Interviewer: The target is an ATP/GTP-binding protein from Enterobacterales, possibly just one domain of it: MDVKRYYDFHHRRGVIVESGKVSNLDAMDITAPYTPGALRGGSHVHVFSPNGERVSFTYNDHVMHELDPALDLRNVGVAAPFGPVNVQKQHPREYSGSHWCVLVSKTTPTPQPGSDEINRAYEEGWVGNHALAFIGDTLSPKGEKVPELFIVELPQDEAGWKVAGDAPLSVERKQPCPRHRVVSCSDV

The starting minibinder is: MSRVAIDVDDDIPPDEPVAEFYDRNGRLLAELYPGLIDTVSLDVSLFDYVRVRNRDGSFTRVQVRR

The predicted pose of the binder on its target:
Amino acid sequence: MDVKRYYDFHHRRGVIVESGKVSNLDAMDITAPYTPGALRGGSHVHVFSPNGERVSFTYNDHVMHELDPALDLRNVGVAAPFGPVNVQKQHPREYSGSHWCVLVSKTTPTPQPGSDEINRAYEEGWVGNHALAFIGDTLSPKGEKVPELFIVELPQDEAGWKVAGDAPLSVERKQPCPRHRVVSCSDV
Amino acid sequence: MSRVAIDVDDDIPPDEPVAEFYDRNGRLLAELYPGLIDTVSLDVSLFDYVRVRNRDGSFTRVQVRR
């Protein structure tokens, strides 16, 4: 029987080719307690930084989706060449990767009105080799959705990288990379 | 130095490729299948482009950057 497949962002992953070697970009670990530097869901829209050292991507968390689809919010991540990231396979979807991945945005289903909290992050783009811009959906003080421009400055070295972000979440989440609201269509 | 980063969809039949690697003459050098990439080596003197499978089963050509 031919089982129809449907598109699911949680099944997409990065592949990198360097110097003739084809390898997994990200590692995948969807089984608690998870692996630092590995993802727990799908990535796509993989884009090199200008110097080719980093790769940005859009991310959706499989573990959060399985828990509650309303918690599976679109985030932005970055892969850095500080691997390998080794995953002991406990599930068929799990694999080791060549890059240490972090989320560089932080989202919540219930942004505080008037704050810089966002419901989702999207439309990411590199600003030089060490910063990423993206649109984040905030709530105005009156509770209206406002798409705003954010920029995140990324750690440049391995030690800073491995501390700056978390593996994509368990229920208790460490703070992602610091971000700054830059310009908003609603702010003049 | 030849490099490319692509995104692939592992949610397809395991006997169908997610990506195909070619030389400049259209000769297939390697195939990548869902679920696993341990290591695939390409001859850098030959490798020219990759075809990446789209959701609808078609392929998109991605040229190697030099």

Designer: Every structure and binding outcome here comes from a prediction model, not from measurement.

Interviewer: Hypothetically, would V4I make this binder worse at binding the target, or better?

Designer: Neither, by the prediction, so we keep the starting design. Position 4, in the binder's first strand, forms a backbone hydrogen bond with target V17 and rests against it. Isoleucine does the same, so its extra carbon seems to add little.

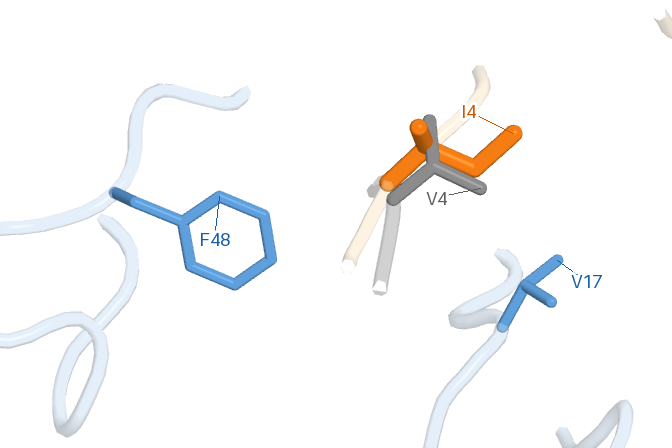
V4I beside target V17 and F48, with the old side chain gray, the new one orange and target residues blue. Only one of the repeated predictions is pictured each time, with dashes for its possible hydrogen bonds; a bond that most other predictions lack is treated as absent in the text.

Interviewer: What's the likely effect of A5K?

Designer: Likely a loss in binding, so it is set aside. Binder A5, in the same strand, touches the ring of target F48. With lysine, the model cannot place the binder reliably. I infer that a long, charged side chain is a poor match for that nonpolar surface.

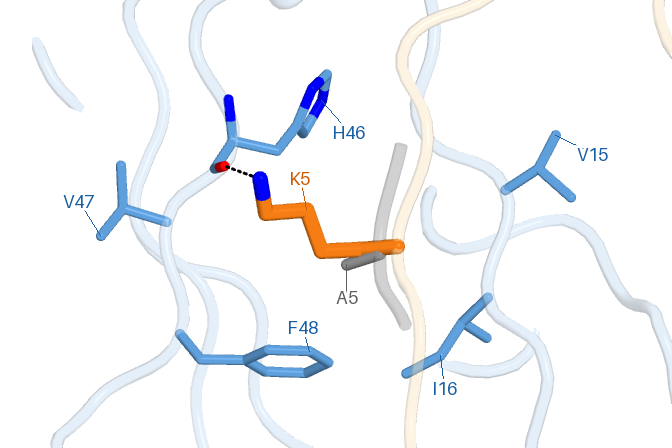
A5K with target V15, I16, H46, V47 and F48.

Interviewer: Do V8W, I12W and T39D together make the binder–target association less stable?

Designer: Yes, it is predicted to be less stable, and we take none of them. Binder V8 pairs its backbone with target R13 and lies against R13 and V15. In the binder's loops, T39 touches target K21, while I12 has no lasting contact. The candidate's pose is uncertain, and although tryptophan might crowd position 8, no single edit can be blamed.

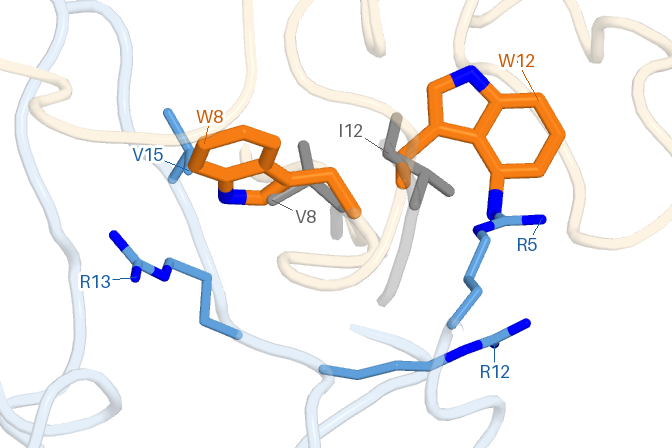
V8W and I12W with target R5, R12, R13 and V15.

Interviewer: I'm tempted to drop I6L from the panel. Would that mean missing a better binder?

Designer: Yes, keep it; it is predicted to bind better and becomes the current lead. Leucine retains this strand position's backbone hydrogen bond and side-chain contact with target V15, and also reaches target V17. Binder D9 now touches target R12 too. Leucine branches farther from the backbone than isoleucine, which may suit the surface those valines form.

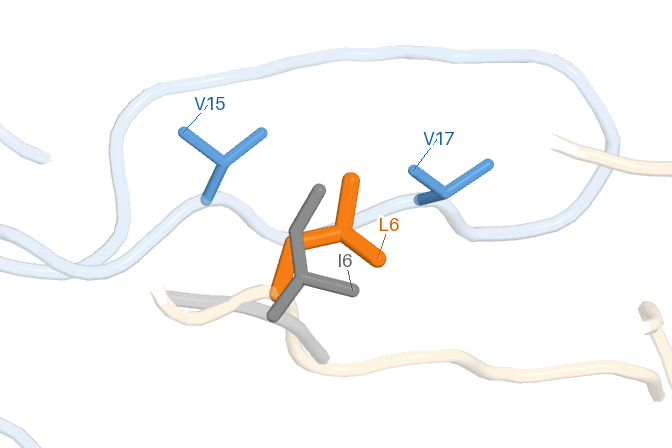
I6L with target V15 and V17.

Interviewer: Would the V8Y variant hurt the binder's grip on the target?

Designer: Yes, it should weaken binding greatly, so valine stays. Where valine sits against target R13 and V15, tyrosine leaves the model without a dependable pose. Both aromatic replacements here appear in losing candidates, suggesting too little room for a large ring beside the paired backbones.

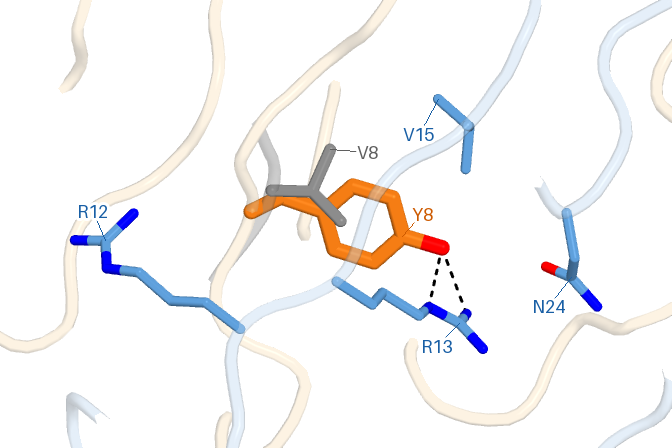
V8Y with target R12, R13, V15 and N24.

Interviewer: Hypothetically, would D9S make binding worse or better?

Designer: Worse, the model says, so we keep aspartate. Binder D9 ends the first strand and lies against target R12. With serine, the binder's placement becomes uncertain. A plausible reason is that the short, neutral side chain gives up the attraction to a positively charged arginine.

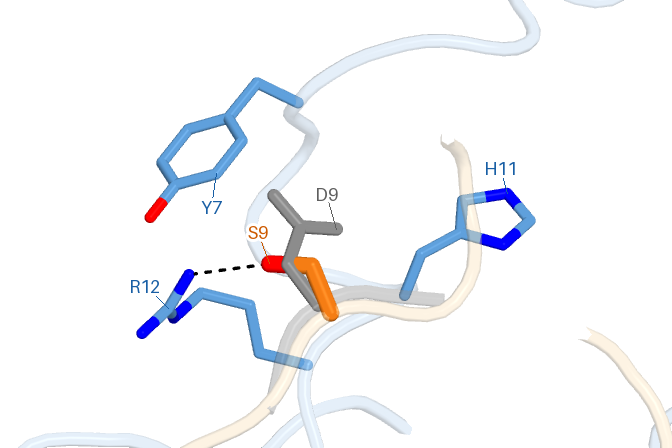
D9S with target Y7, H11 and R12.

Interviewer: What's the likely effect of A5V?

Designer: Likely a gain in binding, and it joins I6L in the current lead. Alanine touches only target F48, whereas valine meets target I16, H46, F48 and V55. It appears to fill a mostly hydrophobic pocket that alanine leaves partly empty, without bringing in lysine's charge. Valine is also generally comfortable in a strand.

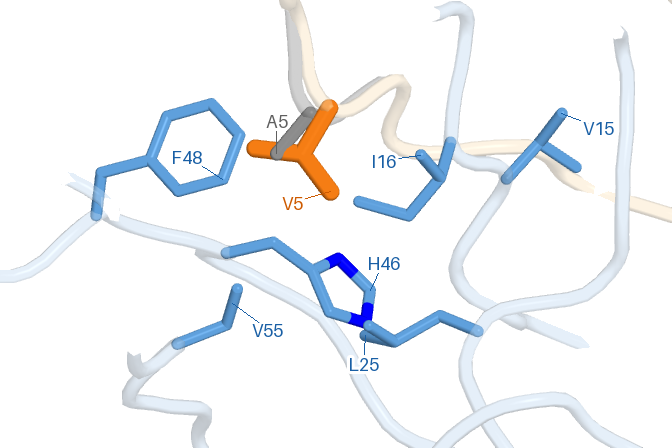
A5V with target V15, I16, L25, H46, F48 and V55.

Interviewer: Does D10E make the association less stable?

Designer: No, predicted stability is about the same, and the current lead stands. In the loop after the binder's first strand, either acid makes a backbone hydrogen bond with target H11 and a salt bridge with target R13. Other contacts shuffle: target V15, for example, gains binder I37 and loses binder L32. Here the charge seems to matter more than the length.

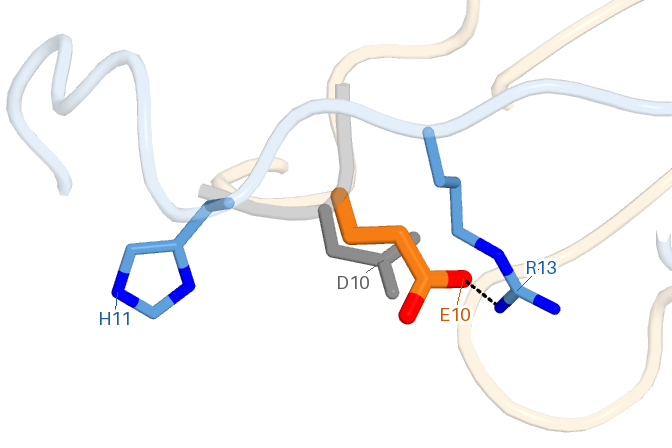
D10E with target H11 and R13.

Interviewer: If I drop D11S from the panel, am I missing a better binder?

Designer: No, it is expected to bind about the same, so it isn't carried forward. Binder D11, in that same loop, leans on target H11, while serine only grazes target Y7 and H11. The aspartate's contact apparently contributes little.

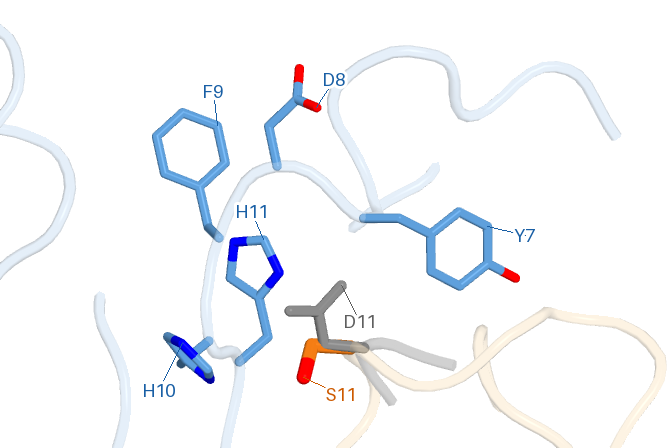
D11S with target Y7, D8, F9, H10 and H11.

Interviewer: Would the D7H variant hurt the binder's grip?

Designer: Yes, predicted binding falls sharply, and we discard it. From the first strand, binder D7 forms a salt bridge with target R12, nestles against target H44 and H46, and hydrogen-bonds to the backbone of target V45. Histidine yields no trustworthy pose. It is bulkier and lacks the negative charge, so it probably cannot reproduce that polar network.

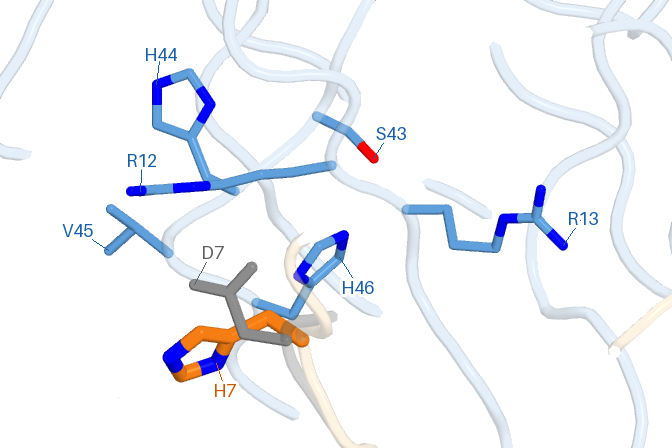
D7H with target R12, R13, S43, H44, V45 and H46.

Interviewer: Hypothetically, would I37V make this a worse binder or a better one?

Designer: Neither, as modelled, so isoleucine stays. In a binder loop, I37 touches target R13, N24 and Y95, and its backbone hydrogen-bonds to N24. The smaller valine keeps only the Y95 contact. The others seem dispensable, a reminder that fewer contacts need not mean weaker predicted binding.

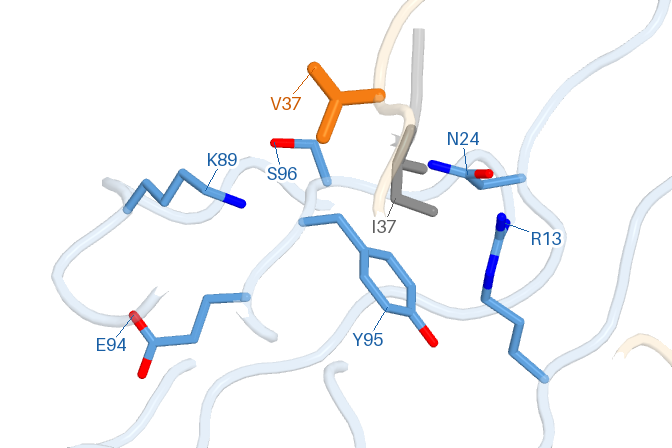
I37V with target R13, N24, K89, E94, Y95 and S96.

Interviewer: What's the likely effect of D10N?

Designer: Likely a loss in binding, so we pass on it. Asparagine keeps the backbone bond to target H11, but the salt bridge with target R13 becomes an ordinary hydrogen bond. Binder D9 also loses contact with target R12. Since glutamate is tolerated and this neutral look-alike of aspartate is not, I infer that position 10 needs the negative charge.

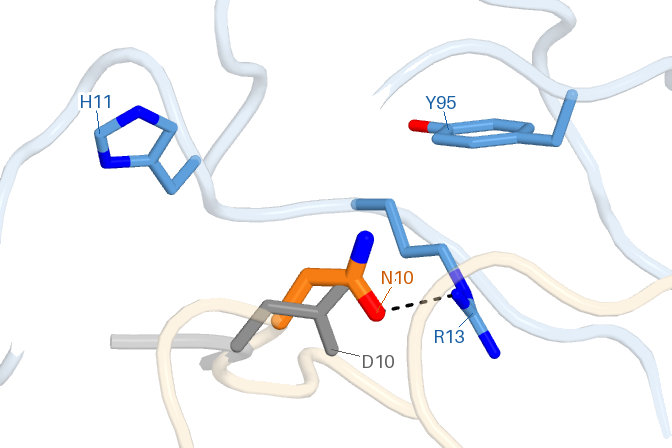
D10N with target H11, R13 and Y95.

Interviewer: Does V5D make the association less stable?

Designer: Yes, far less stable in the prediction, so valine remains. Binder V5 sits among target I16, H46, F48 and V55, and with aspartate no convincing pose emerges. Burying a charge there would mean stripping away its water with little in return. That reading fits the series: valine improves on alanine, while charges of either sign fare poorly.

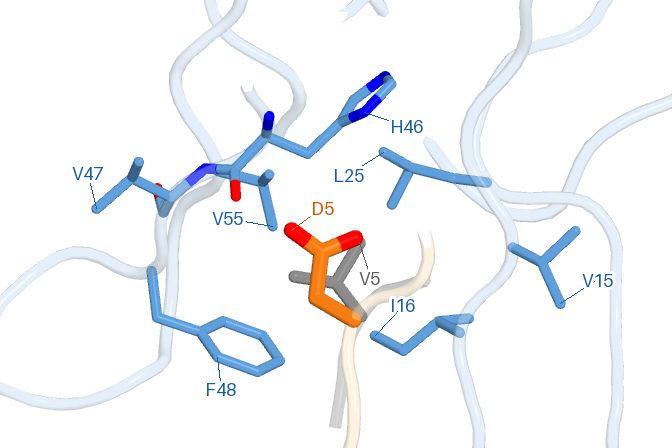
V5D with target V15, I16, L25, H46, V47, F48 and V55.

Interviewer: I'm tempted to drop the candidate combining D9N, F21Y and L32G. Would I miss a better binder?

Designer: No, drop it; predicted binding declines steeply, and the pose is unresolved. In the current lead, binder D9 touches target R12, while F21 and L32, on the binder's second and third strands, touch target V22 and V15 respectively. The edits remove a charge, add a hydroxyl near a nonpolar surface and delete a hydrophobic side chain. Any of those could hurt, and this candidate cannot separate them.

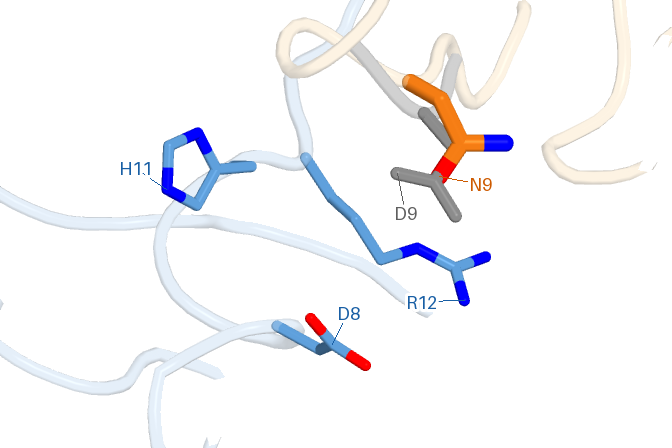
D9N with target D8, H11 and R12.

Interviewer: Would the G35D variant hurt the binder's grip?

Designer: No, it is predicted to improve it, and this becomes the current lead. The glycine, in a binder loop, just brushes target R13, and aspartate makes no persistent target contact. Elsewhere, binder D10 trades its salt bridge with target R13 for one with target R93 and adds a hydrogen bond to target H11. Binder L32 gains contact with target V22, while binder L6 and D9 stop resting against target V15 and R12. The contacts don't clearly explain the gain.

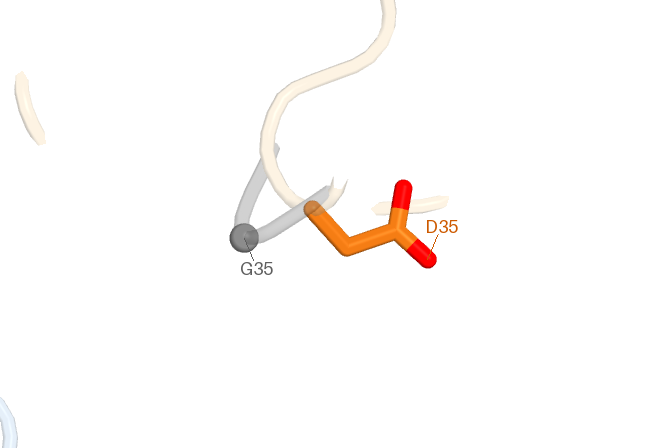
G35D with the old binder laid onto the new pose, where no target residue is near enough to be drawn.

Interviewer: Hypothetically, would V4Y make binding worse or better?

Designer: Neither, according to the model, so the current lead is unchanged. Tyrosine keeps valine's backbone bond and contact with target V17. Some polar contacts rearrange, with binder D10 switching from target R93 to R13 and binder D9 losing a salt bridge to target R12. With valine, isoleucine and tyrosine all comparable, position 4 seems to contribute mainly through its backbone.

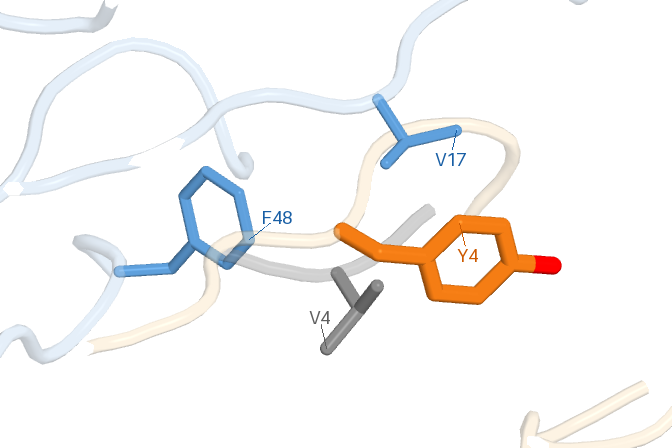
V4Y with target V17 and F48.

Interviewer: What's the likely effect of P34L?

Designer: Likely a gain in binding, and it goes into the current lead. Proline in this binder loop has no consistent contact, whereas leucine lies against target R13. Binder I37 gains contacts with target S23 and N24, though binder V5 loses target I16 and binder V40 loses its backbone bond to target V22. Leucine may be covering the nonpolar stem of the arginine, and removing proline may also let the loop settle differently.

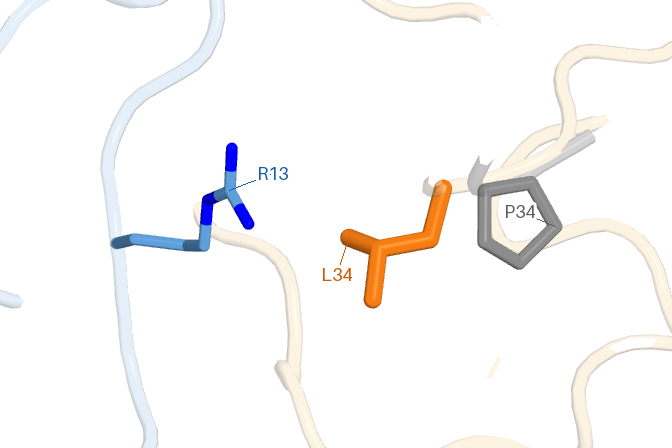
P34L with target R13.

Interviewer: Do M1Q, R3M and D10E together make the association less stable?

Designer: No, it is predicted to become more stable, and we carry all three forward. At the binder's N-terminus, glutamine skims target S19 just as methionine does. M3 keeps the arginine's contacts with target E18, F48 and G52, but gives up the salt bridge to E18 and the hydrogen bond to the G52 backbone.

Binder E10 retains the backbone bond to target H11 while losing another hydrogen bond to it. It now also touches target R12 and R13 and forms salt bridges with target R13 and R93. Its longer reach may help, but D10E alone makes no real difference in an earlier lead, so no single edit gets the credit.

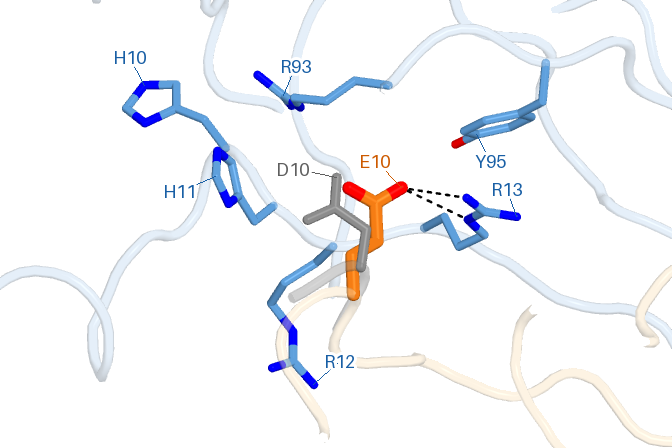
D10E with target H10, H11, R12, R13, R93 and Y95.

Interviewer: Which design comes out best overall?

Designer: That last candidate, carrying M1Q, R3M, A5V, I6L, D10E, P34L and G35D. It has a confidently modelled interface and is predicted to bind far better than the starting design: QSMVVLDVDEDIPPDEPVAEFYDRNGRLLAELYLDLIDTVSLDVSLFDYVRVRNRDGSFTRVQVRR

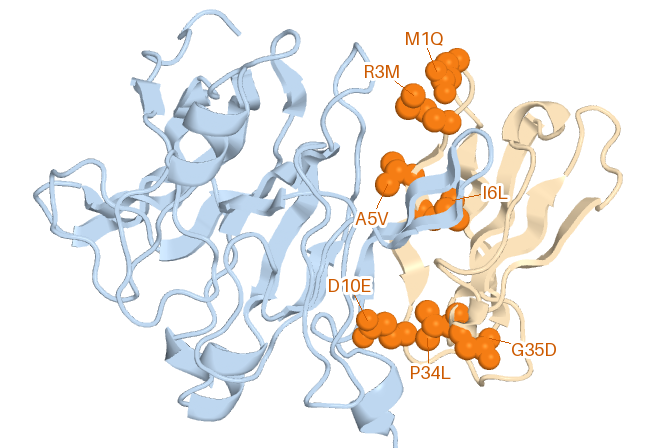
The final complex, with the target pale blue, the binder pale orange and side chains that differ from the start as orange spheres.

Interviewer: So what does this target want from a binder?

Designer: The predictions favor a strand that pairs with the target's own, with binder positions 4, 6 and 8 hydrogen-bonding to the backbone of target V17, V15 and R13. Along it, they favor compact hydrophobic side chains: valine at 5 against target H46, F48 and V55, valine at 8, and leucine at 6, although that leucine's side-chain contacts do not persist in the final model.

They also favor acids at binder positions 7, 9 and 10, facing target R12, R13 and R93. Either acid serves at 10, while D7 looks especially hard to give up. In the binder's later loop, leucine at 34 against target R13 is preferred, as is aspartate at 35 for reasons that remain unclear. Binder D38 and L42 add backbone bonds to target V22 and G20, though neither is varied.

Binder positions 4, 11 and 37 tolerate the replacements tried. The predictions argue against a charge at 5, a large aromatic ring at 8, and removing the negative charge at 7, 9 or 10.